Designing a minibinder against immunity protein 8

The surface in question belonged to immunity protein 8, from a polymorphic toxin system of Pseudomonadota. It ran across several strands and their neighbouring loops, took in a short piece of helix, and continued along the C-terminal tail, where aromatic and acidic residues were mixed.

The target sequence, possibly a single domain of the protein, was: MKAIVKSIDTGSHVAFDKDLPEDQMCFGFWVTVQVGPDNEEGGHLYQILVCTPDWIKTKYLHAGAVWGRHMLIVSHYDCDRIKSEIARYVEGCTGKNFWELAQKVARIGAWEFEDYQG

The starting design was a helical minibinder of 93 residues: SIKELVEELIKNRNLTSEERAKIRARIVELLAEDPENALEVARVLRKYYPSAANRQRIIGYFSVLLRKYHVEPDKKISKAAYNKIISLMKEAQ

The two are predicted to dock like this:
Amino acid sequence: MKAIVKSIDTGSHVAFDKDLPEDQMCFGFWVTVQVGPDNEEGGHLYQILVCTPDWIKTKYLHAGAVWGRHMLIVSHYDCDRIKSEIARYVEGCTGKNFWELAQKVARIGAWEFEDYQG
Amino acid sequence: SIKELVEELIKNRNLTSEERAKIRARIVELLAEDPENALEVARVLRKYYPSAANRQRIIGYFSVLLRKYHVEPDKKISKAAYNKIISLMKEAQ
């Protein structure tokens, strides 16, 4: 089975491709990506931090160090480029079952409740 | 309670897709009935996710969840309630 992107959303009231950041060279926001098999409805949610180097340096690195997990680092805001980079990786994922697909997608996106510390 | 539902969703890795959907729907109902329940969600997130970055990520998850239920015929949440719920979660971090 092959993985596909079924939706990309930022959780704002405005669709992802309609809402520009104030500074297109300095931003960081989480997108939520629904990924599932191409032959079934539904899927799981994965979150990707789309950000620029300037934002990481000036806004995100408050404590001196952060883990750079699940980042898509871009030079500037380009909605079509962000969508295509995510889709390219996800649509290259194949597996025998849903869990094989999930493990591959989890390399670029945080599964919805990843990092639980019980 | 909303605490128990959120904890179940976070902790129980054996939930089926149907069971997860029912829990998500119930959480949305409770948040729609009383946006102050967002404070209890925030407390659960602080308990299980010590990283502020992870808590902000999961608040984003709830933002998407609430937006999806906002547009469904039977589960609409007003824009004001949506904004209040998300604001309370963020402020409680």

Every structure and every outcome here came from a computer model, so these were predictions of binding, with nothing measured. Each variant was built on the best design so far, the template, and compared with it. Substitutions were always in the binder. At the outset, the model could not place the starting design on the target with confidence.

1. Variant R13A gave parity in predicted affinity. The substitution cut a long, positive arginine back to a methyl group, in the loop after the binder's first helix. The binder had no reliable placement before or after, so there were no contacts to compare, and R13 stayed.

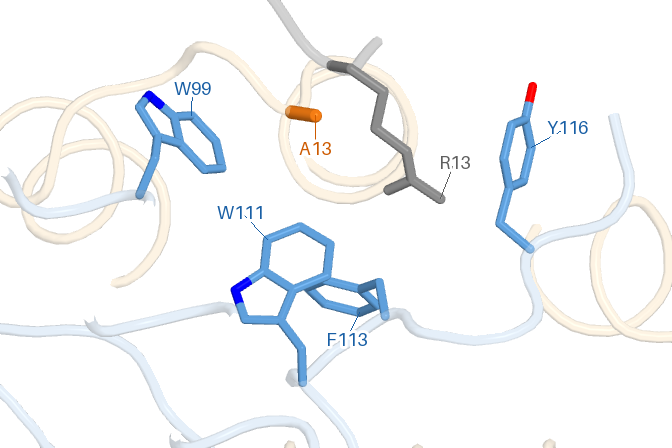
R13A near target W99, W111, F113 and Y116, with the old side chain in gray, the new one in orange and the target's residues in blue. Throughout, dashed lines are the polar contacts of just the one model drawn; the description keeps to bonds found in a majority of the models.

2. For R67F, the computed interaction with the target was likely equal to the template's. An aromatic ring replaced a charge on binder helix 4, but the model still did not settle on a complex. The starting design remained the template.

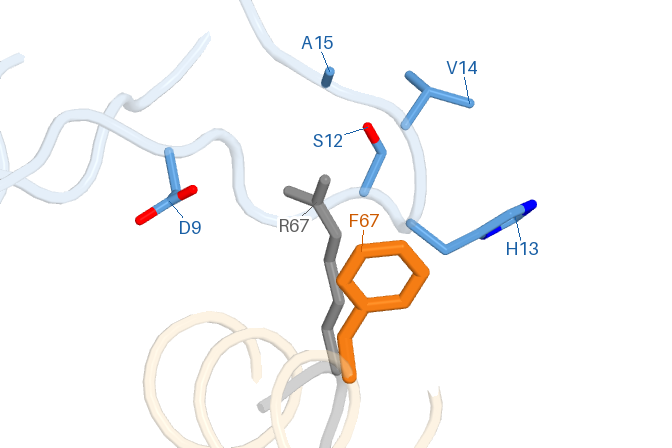
R67F alongside target D9, S12, H13, V14 and A15.

3. Bearing K11R+K68R+Y82A, the binder was predicted to bind with essentially unchanged strength. The lysine-to-arginine exchanges on helices 1 and 4 kept their positive charges, while Y82A removed a ring from helix 5. The docking stayed uncertain, and none of these substitutions was kept.

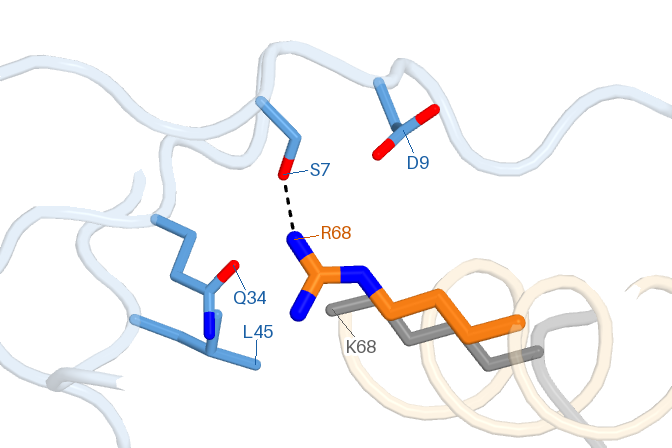
K68R with target S7, D9, Q34 and L45.

4. In the modelled complex, the Y48H variant bound about as favorably as the template. Histidine put a smaller, more polar ring on binder helix 3, again without a dependable pose, and Y48 was retained. A tie between two poorly placed binders said little about what a position might do in a formed interface.

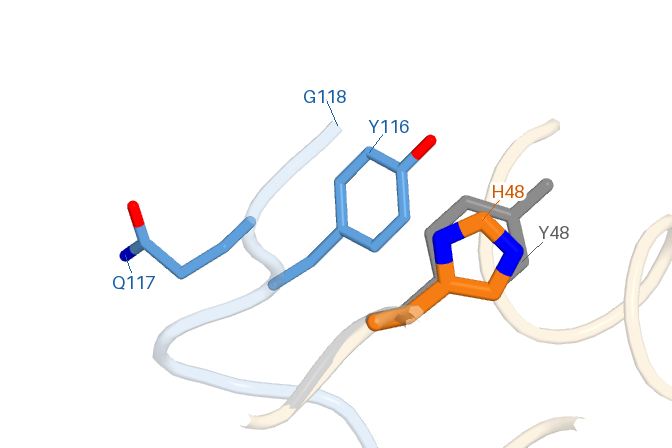
Y48H beside target Y116, Q117 and G118, with the old binder laid onto the new pose.

5. With S17F+E18S+G60N in place, the binder was predicted to outbind the template by a wide margin. It now had a well-defined pose. On binder helix 2, where a small serine had been, F17 nestled against target P37, E40, G42, G43, H44 and F98. That patch suited a phenylalanine, since glycines leave the backbone open for a ring to lie on, and proline and aromatic side chains offer nonpolar surface. On helix 4, N60 supplied an amide where glycine had no side chain, and hydrogen-bonded to target Q47. Binder S18 made no lasting contact, although removing a glutamate might have eased repulsion from the acidic target loop nearby. The substitutions arrived together, so the gain belonged to the set, and all were carried into the new template.

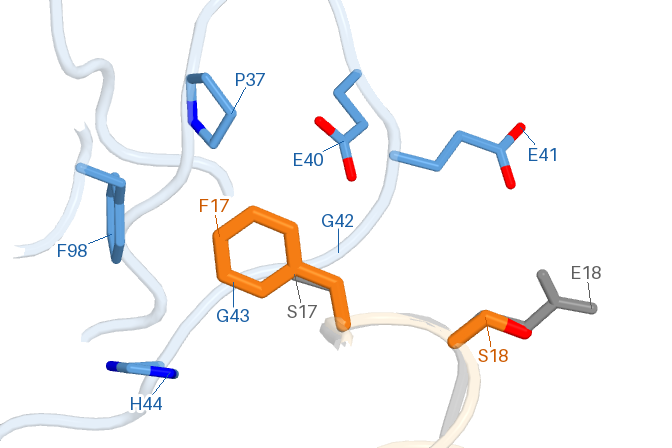
S17F+E18S at target P37, E40 through H44, and F98, with the old binder laid onto the new pose.

6. In the I10L+N54V+R57Q variant, the predicted interaction was greatly weakened, and the defined pose disappeared. In the template, binder I10 on helix 1 had rested against target F113 and Y116, and N54 on helix 4 had hydrogen-bonded to target D115, which valine's side chain could not do. Binder R57, also on helix 4, had lain along target W30, Q47 and A110, with hydrogen bonds to Q47 and to the backbone of W111, E112 and E114. Arginine's branched tip can serve several backbone carbonyls at once, whereas glutamine is shorter and neutral. R57Q was therefore a plausible cause, though the other substitutions could have contributed. The template was kept.

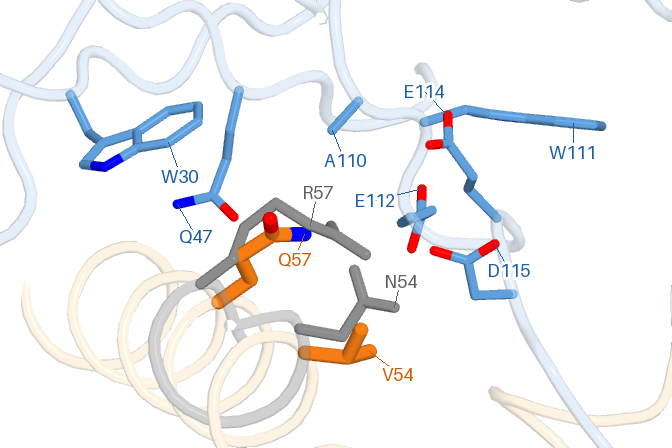
R57Q+N54V among target W30, Q47, A110, W111, E112, E114 and D115.

7. Variant F17W+R57L+S63A showed a large loss of predicted affinity, and it too could no longer be placed reliably. Leucine at binder position 57 had no way to reproduce the arginine's side-chain hydrogen bonds. Tryptophan brought a bulkier ring to the patch that F17 had covered, while S63 on helix 4 had only grazed target G11. Because the arginine went at the same time, this discarded variant did not reveal whether tryptophan could fit.

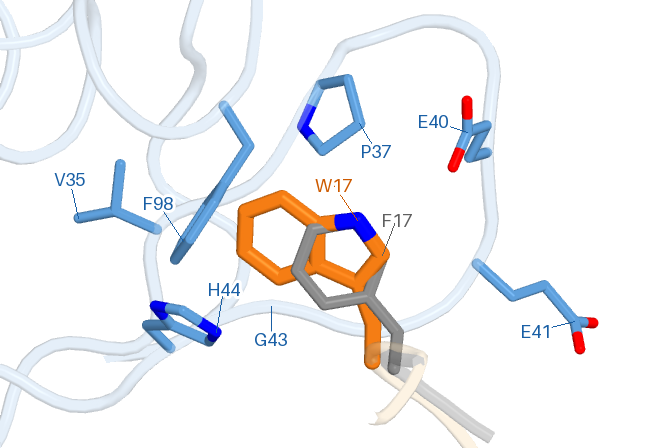
F17W with target V35, P37, E40, E41, G43, H44 and F98.

8. For R20Y+Y49Q+R57Q, the computed interaction was likely far worse than the template's, with no trustworthy pose remaining. Binder R20, on helix 2, had leaned on target H44 and formed a salt bridge with E112, which an uncharged tyrosine could not replace. Binder Y49, in the loop after helix 3, had touched target F113, D115 and Y116 and hydrogen-bonded to the F113 backbone; glutamine lacked its broad ring. The template stood. Every variant that replaced R57 had now lost its pose, which suggested that this arginine was an anchor, although it had never been changed alone.

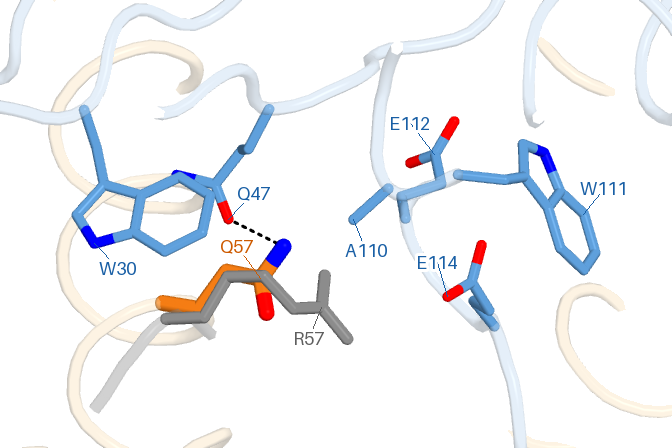
R57Q facing target W30, Q47, A110, W111, E112 and E114.

9. Bearing R13P, the binder was predicted to bind less strongly. From its loop, R13 had packed against target W99, as arginine often does on a tryptophan ring, while proline only brushed it. Binder R67 picked up a hydrogen bond to the backbone of target S12, but that evidently did not compensate. Lost packing or a stiffened loop could have explained the drop, and R13 stayed. The earlier tie for alanine was no contradiction, since that binder had lacked a defined interface to lose.

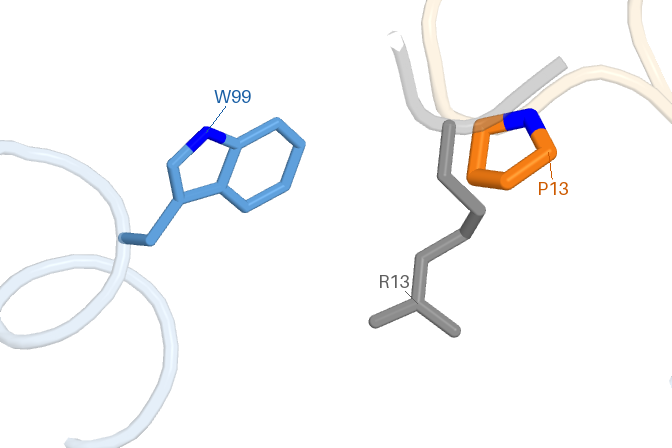
R13P next to target W99.

10. In the modelled complex, the Q56E variant bound more favorably than the template. The substitution added a negative charge on binder helix 4, yet neither glutamine nor glutamate held a persistent contact with the target. The hydrogen bond from binder R67 to the target S12 backbone appeared again, but it had also accompanied the loss with R13P. The contacts thus left the gain largely unexplained, and an effect within the binder was one possibility. E56 joined the template.

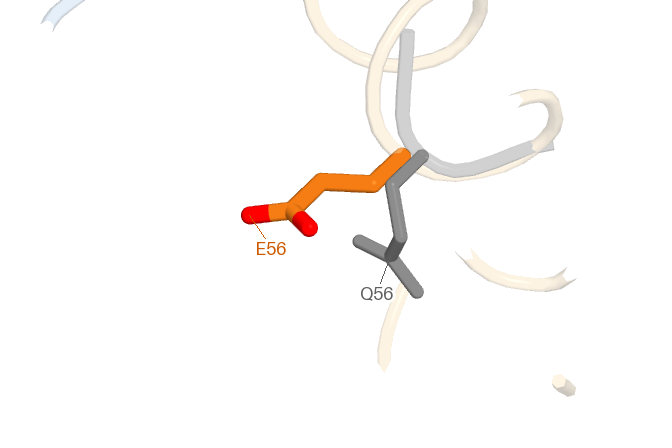
Q56E, with no target residue close enough to be drawn.

11. With Y48F+Y61W+S63E in place, the binder was expected to underperform the template badly. Locally, little seemed to change. Binder F48 kept the tyrosine's contact with target Y116 and its backbone hydrogen bond to Q117, and also reached G118. On helix 4, W61 met target L45, E112 and F113 as Y61 had, still hydrogen-bonding to E112, and E63 touched target G11 just as the serine did. The losses lay elsewhere: binder R24 gave up its salt bridge with target E112 and its hydrogen bond to the G43 backbone, and binder N54 lost its hydrogen bond to target D115. The larger ring might have disturbed the arrangement around E112, or the added charge might have been unwelcome on an acidic target, but neither was tested separately. All were dropped.

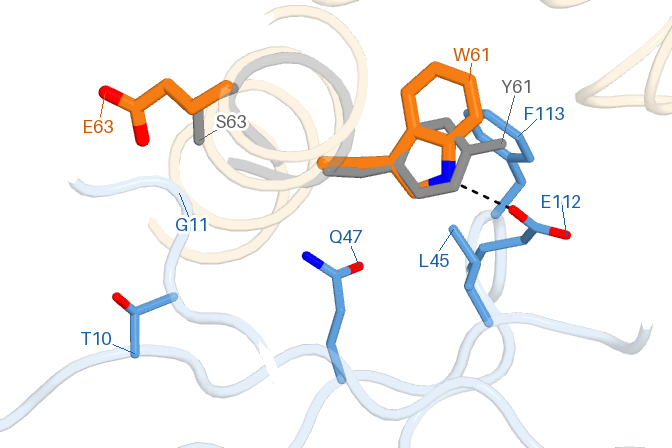
Y61W+S63E against target T10, G11, L45, Q47, E112 and F113.

12. In the K68I variant, the predicted interaction was weakened. Binder K68, at the end of helix 4, had formed a salt bridge with target D9. Isoleucine still touched that aspartate but offered its carboxylate no polar partner, and binder Y49 also lost its packing on target F113. The missing charge pair was the simplest explanation, and lysine was retained.

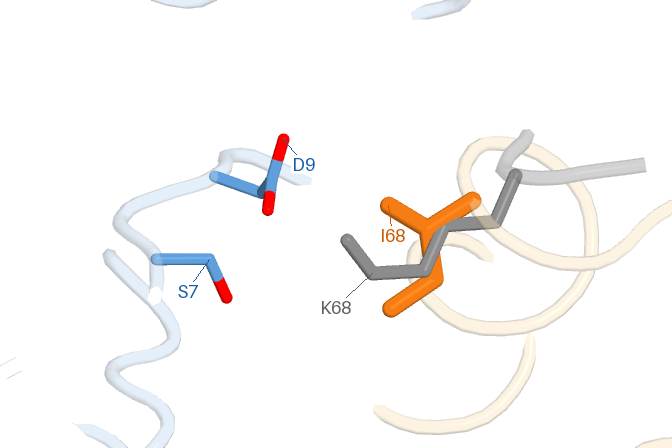
K68I opposite target S7 and D9.

13. Variant H70L suffered a large drop in predicted affinity. This position, in the loop after binder helix 4, had no consistent target contact as either histidine or leucine. Even so, the hydrogen bonds from binder R24 to the target G43 backbone and from binder Y61 to target E112 vanished, along with the salt bridge between binder K68 and target D9. Perhaps the histidine helped shape the loop and position the helix, but the contacts did not show how. H70 stayed.

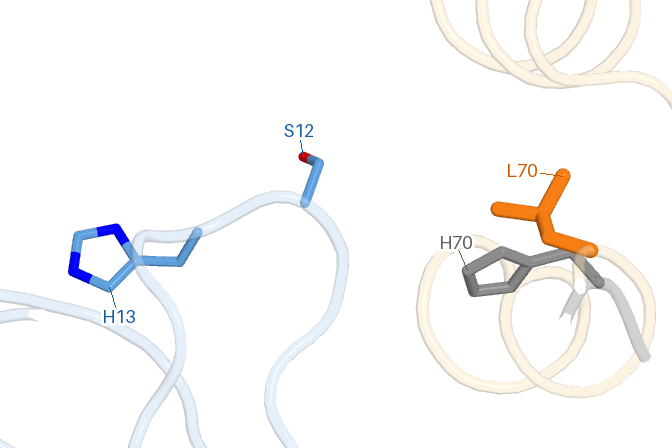
H70L in the vicinity of target S12 and H13.

14. For F17S, the computed interaction was likely much worse than the template's. This restored the original serine while keeping S18 and N60, and so isolated the phenylalanine. Where the ring had covered the patch from target P37 through H44, together with F98, serine only skimmed G43 and F98. Binder Y61 also lost its hydrogen bond to target E112. A pose survived, but the ring's packing appeared to be a major contribution, and F17 was kept.

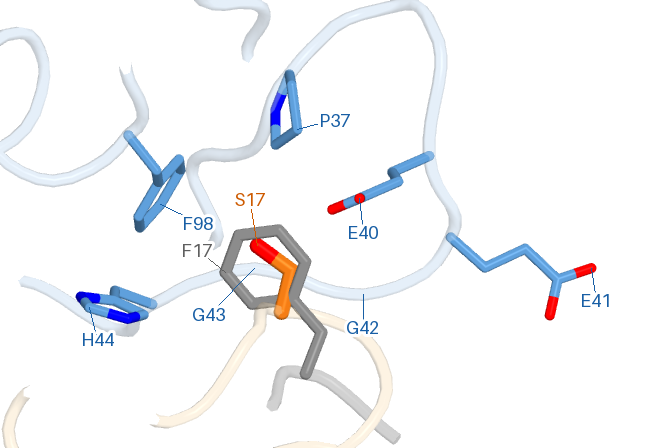
F17S over target P37, E40 through H44, and F98.

15. Bearing I58L, the binder was predicted to bind far more strongly. Both side chains packed from binder helix 4 against target F113, and they were of the same size, differing in where they branched. Leucine generally suits a helix better and might have fitted the ring more comfortably. Farther away, binder Y69 gained a hydrogen bond to target Q34, consistent with a small adjustment of the interface, although the contacts hardly accounted for so large a gain. This variant became the template.

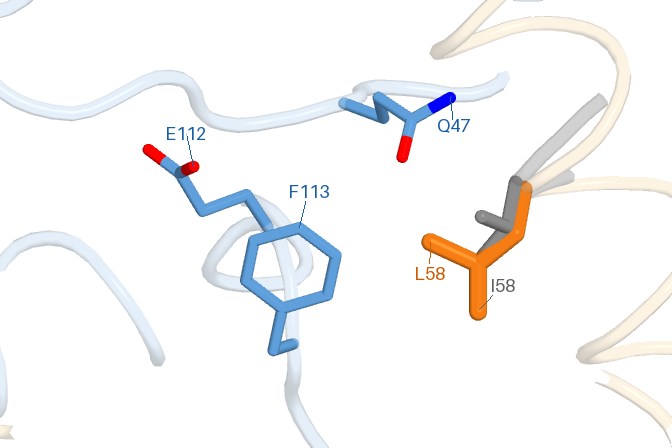
I58L near target Q47, E112 and F113.

16. In the modelled complex, the F17A variant bound less favorably than the template. Alanine touched target E40 and G43, and the backbones of binder A17 and S18 both hydrogen-bonded to E40. However, the contacts with target P37, G42, H44 and F98 were gone, as was the bond between binder Y69 and target Q34. The new backbone bonds might have softened the loss relative to serine, though the templates differed. Both small residues seemed to leave too much of the patch uncovered, and F17 remained.

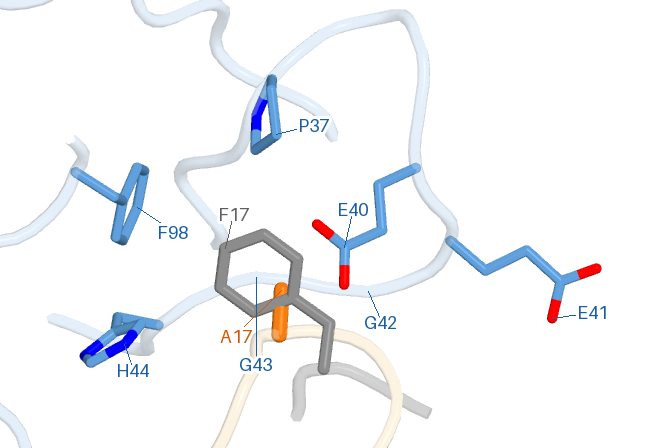
F17A beside target P37, E40 through H44, and F98.

The best design overall was the variant from trial 15, carrying S17F+E18S+Q56E+I58L+G60N. It had a confidently modelled interface and was predicted to bind far better than the start.

Its sequence was: SIKELVEELIKNRNLTFSERAKIRARIVELLAEDPENALEVARVLRKYYPSAANRERLINYFSVLLRKYHVEPDKKISKAAYNKIISLMKEAQ

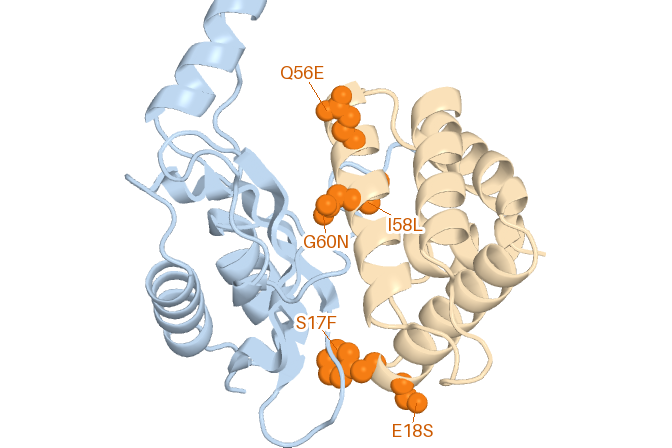
The whole final complex, with the target in pale blue, the binder in pale orange and the side chains that differ from the start as orange spheres.

So what did this target want from a binder? The predictions favored a phenylalanine at binder position 17, covering the target's P37 to H44 stretch and F98, and a leucine at 58 against target F113. Around these, binder L9, I10, Y48 and Y49 laid nonpolar and aromatic surface on target F113 or Y116, and R13 rested on the target's W99 and W111.

The modelled polar contacts called for long, positive side chains and hydrogen-bond donors. Binder R57 reached target Q47 and the backbone of the tail, R20, R24 and Y61 converged on target E112, and K68 paired with target D9. The amides of binder N54 and N60 met target D115 and Q47, respectively. Of this group, only K68 was tested alone. The predictions also favored E56 and H70, for reasons that direct contacts did not reveal.

They argued against small residues at binder position 17, proline at 13, isoleucine in place of the charge at 68 and leucine at 70. Replacing R57, or combining Y48F+Y61W+S63E, also looked risky, with the caution that this evidence came from substitutions made together.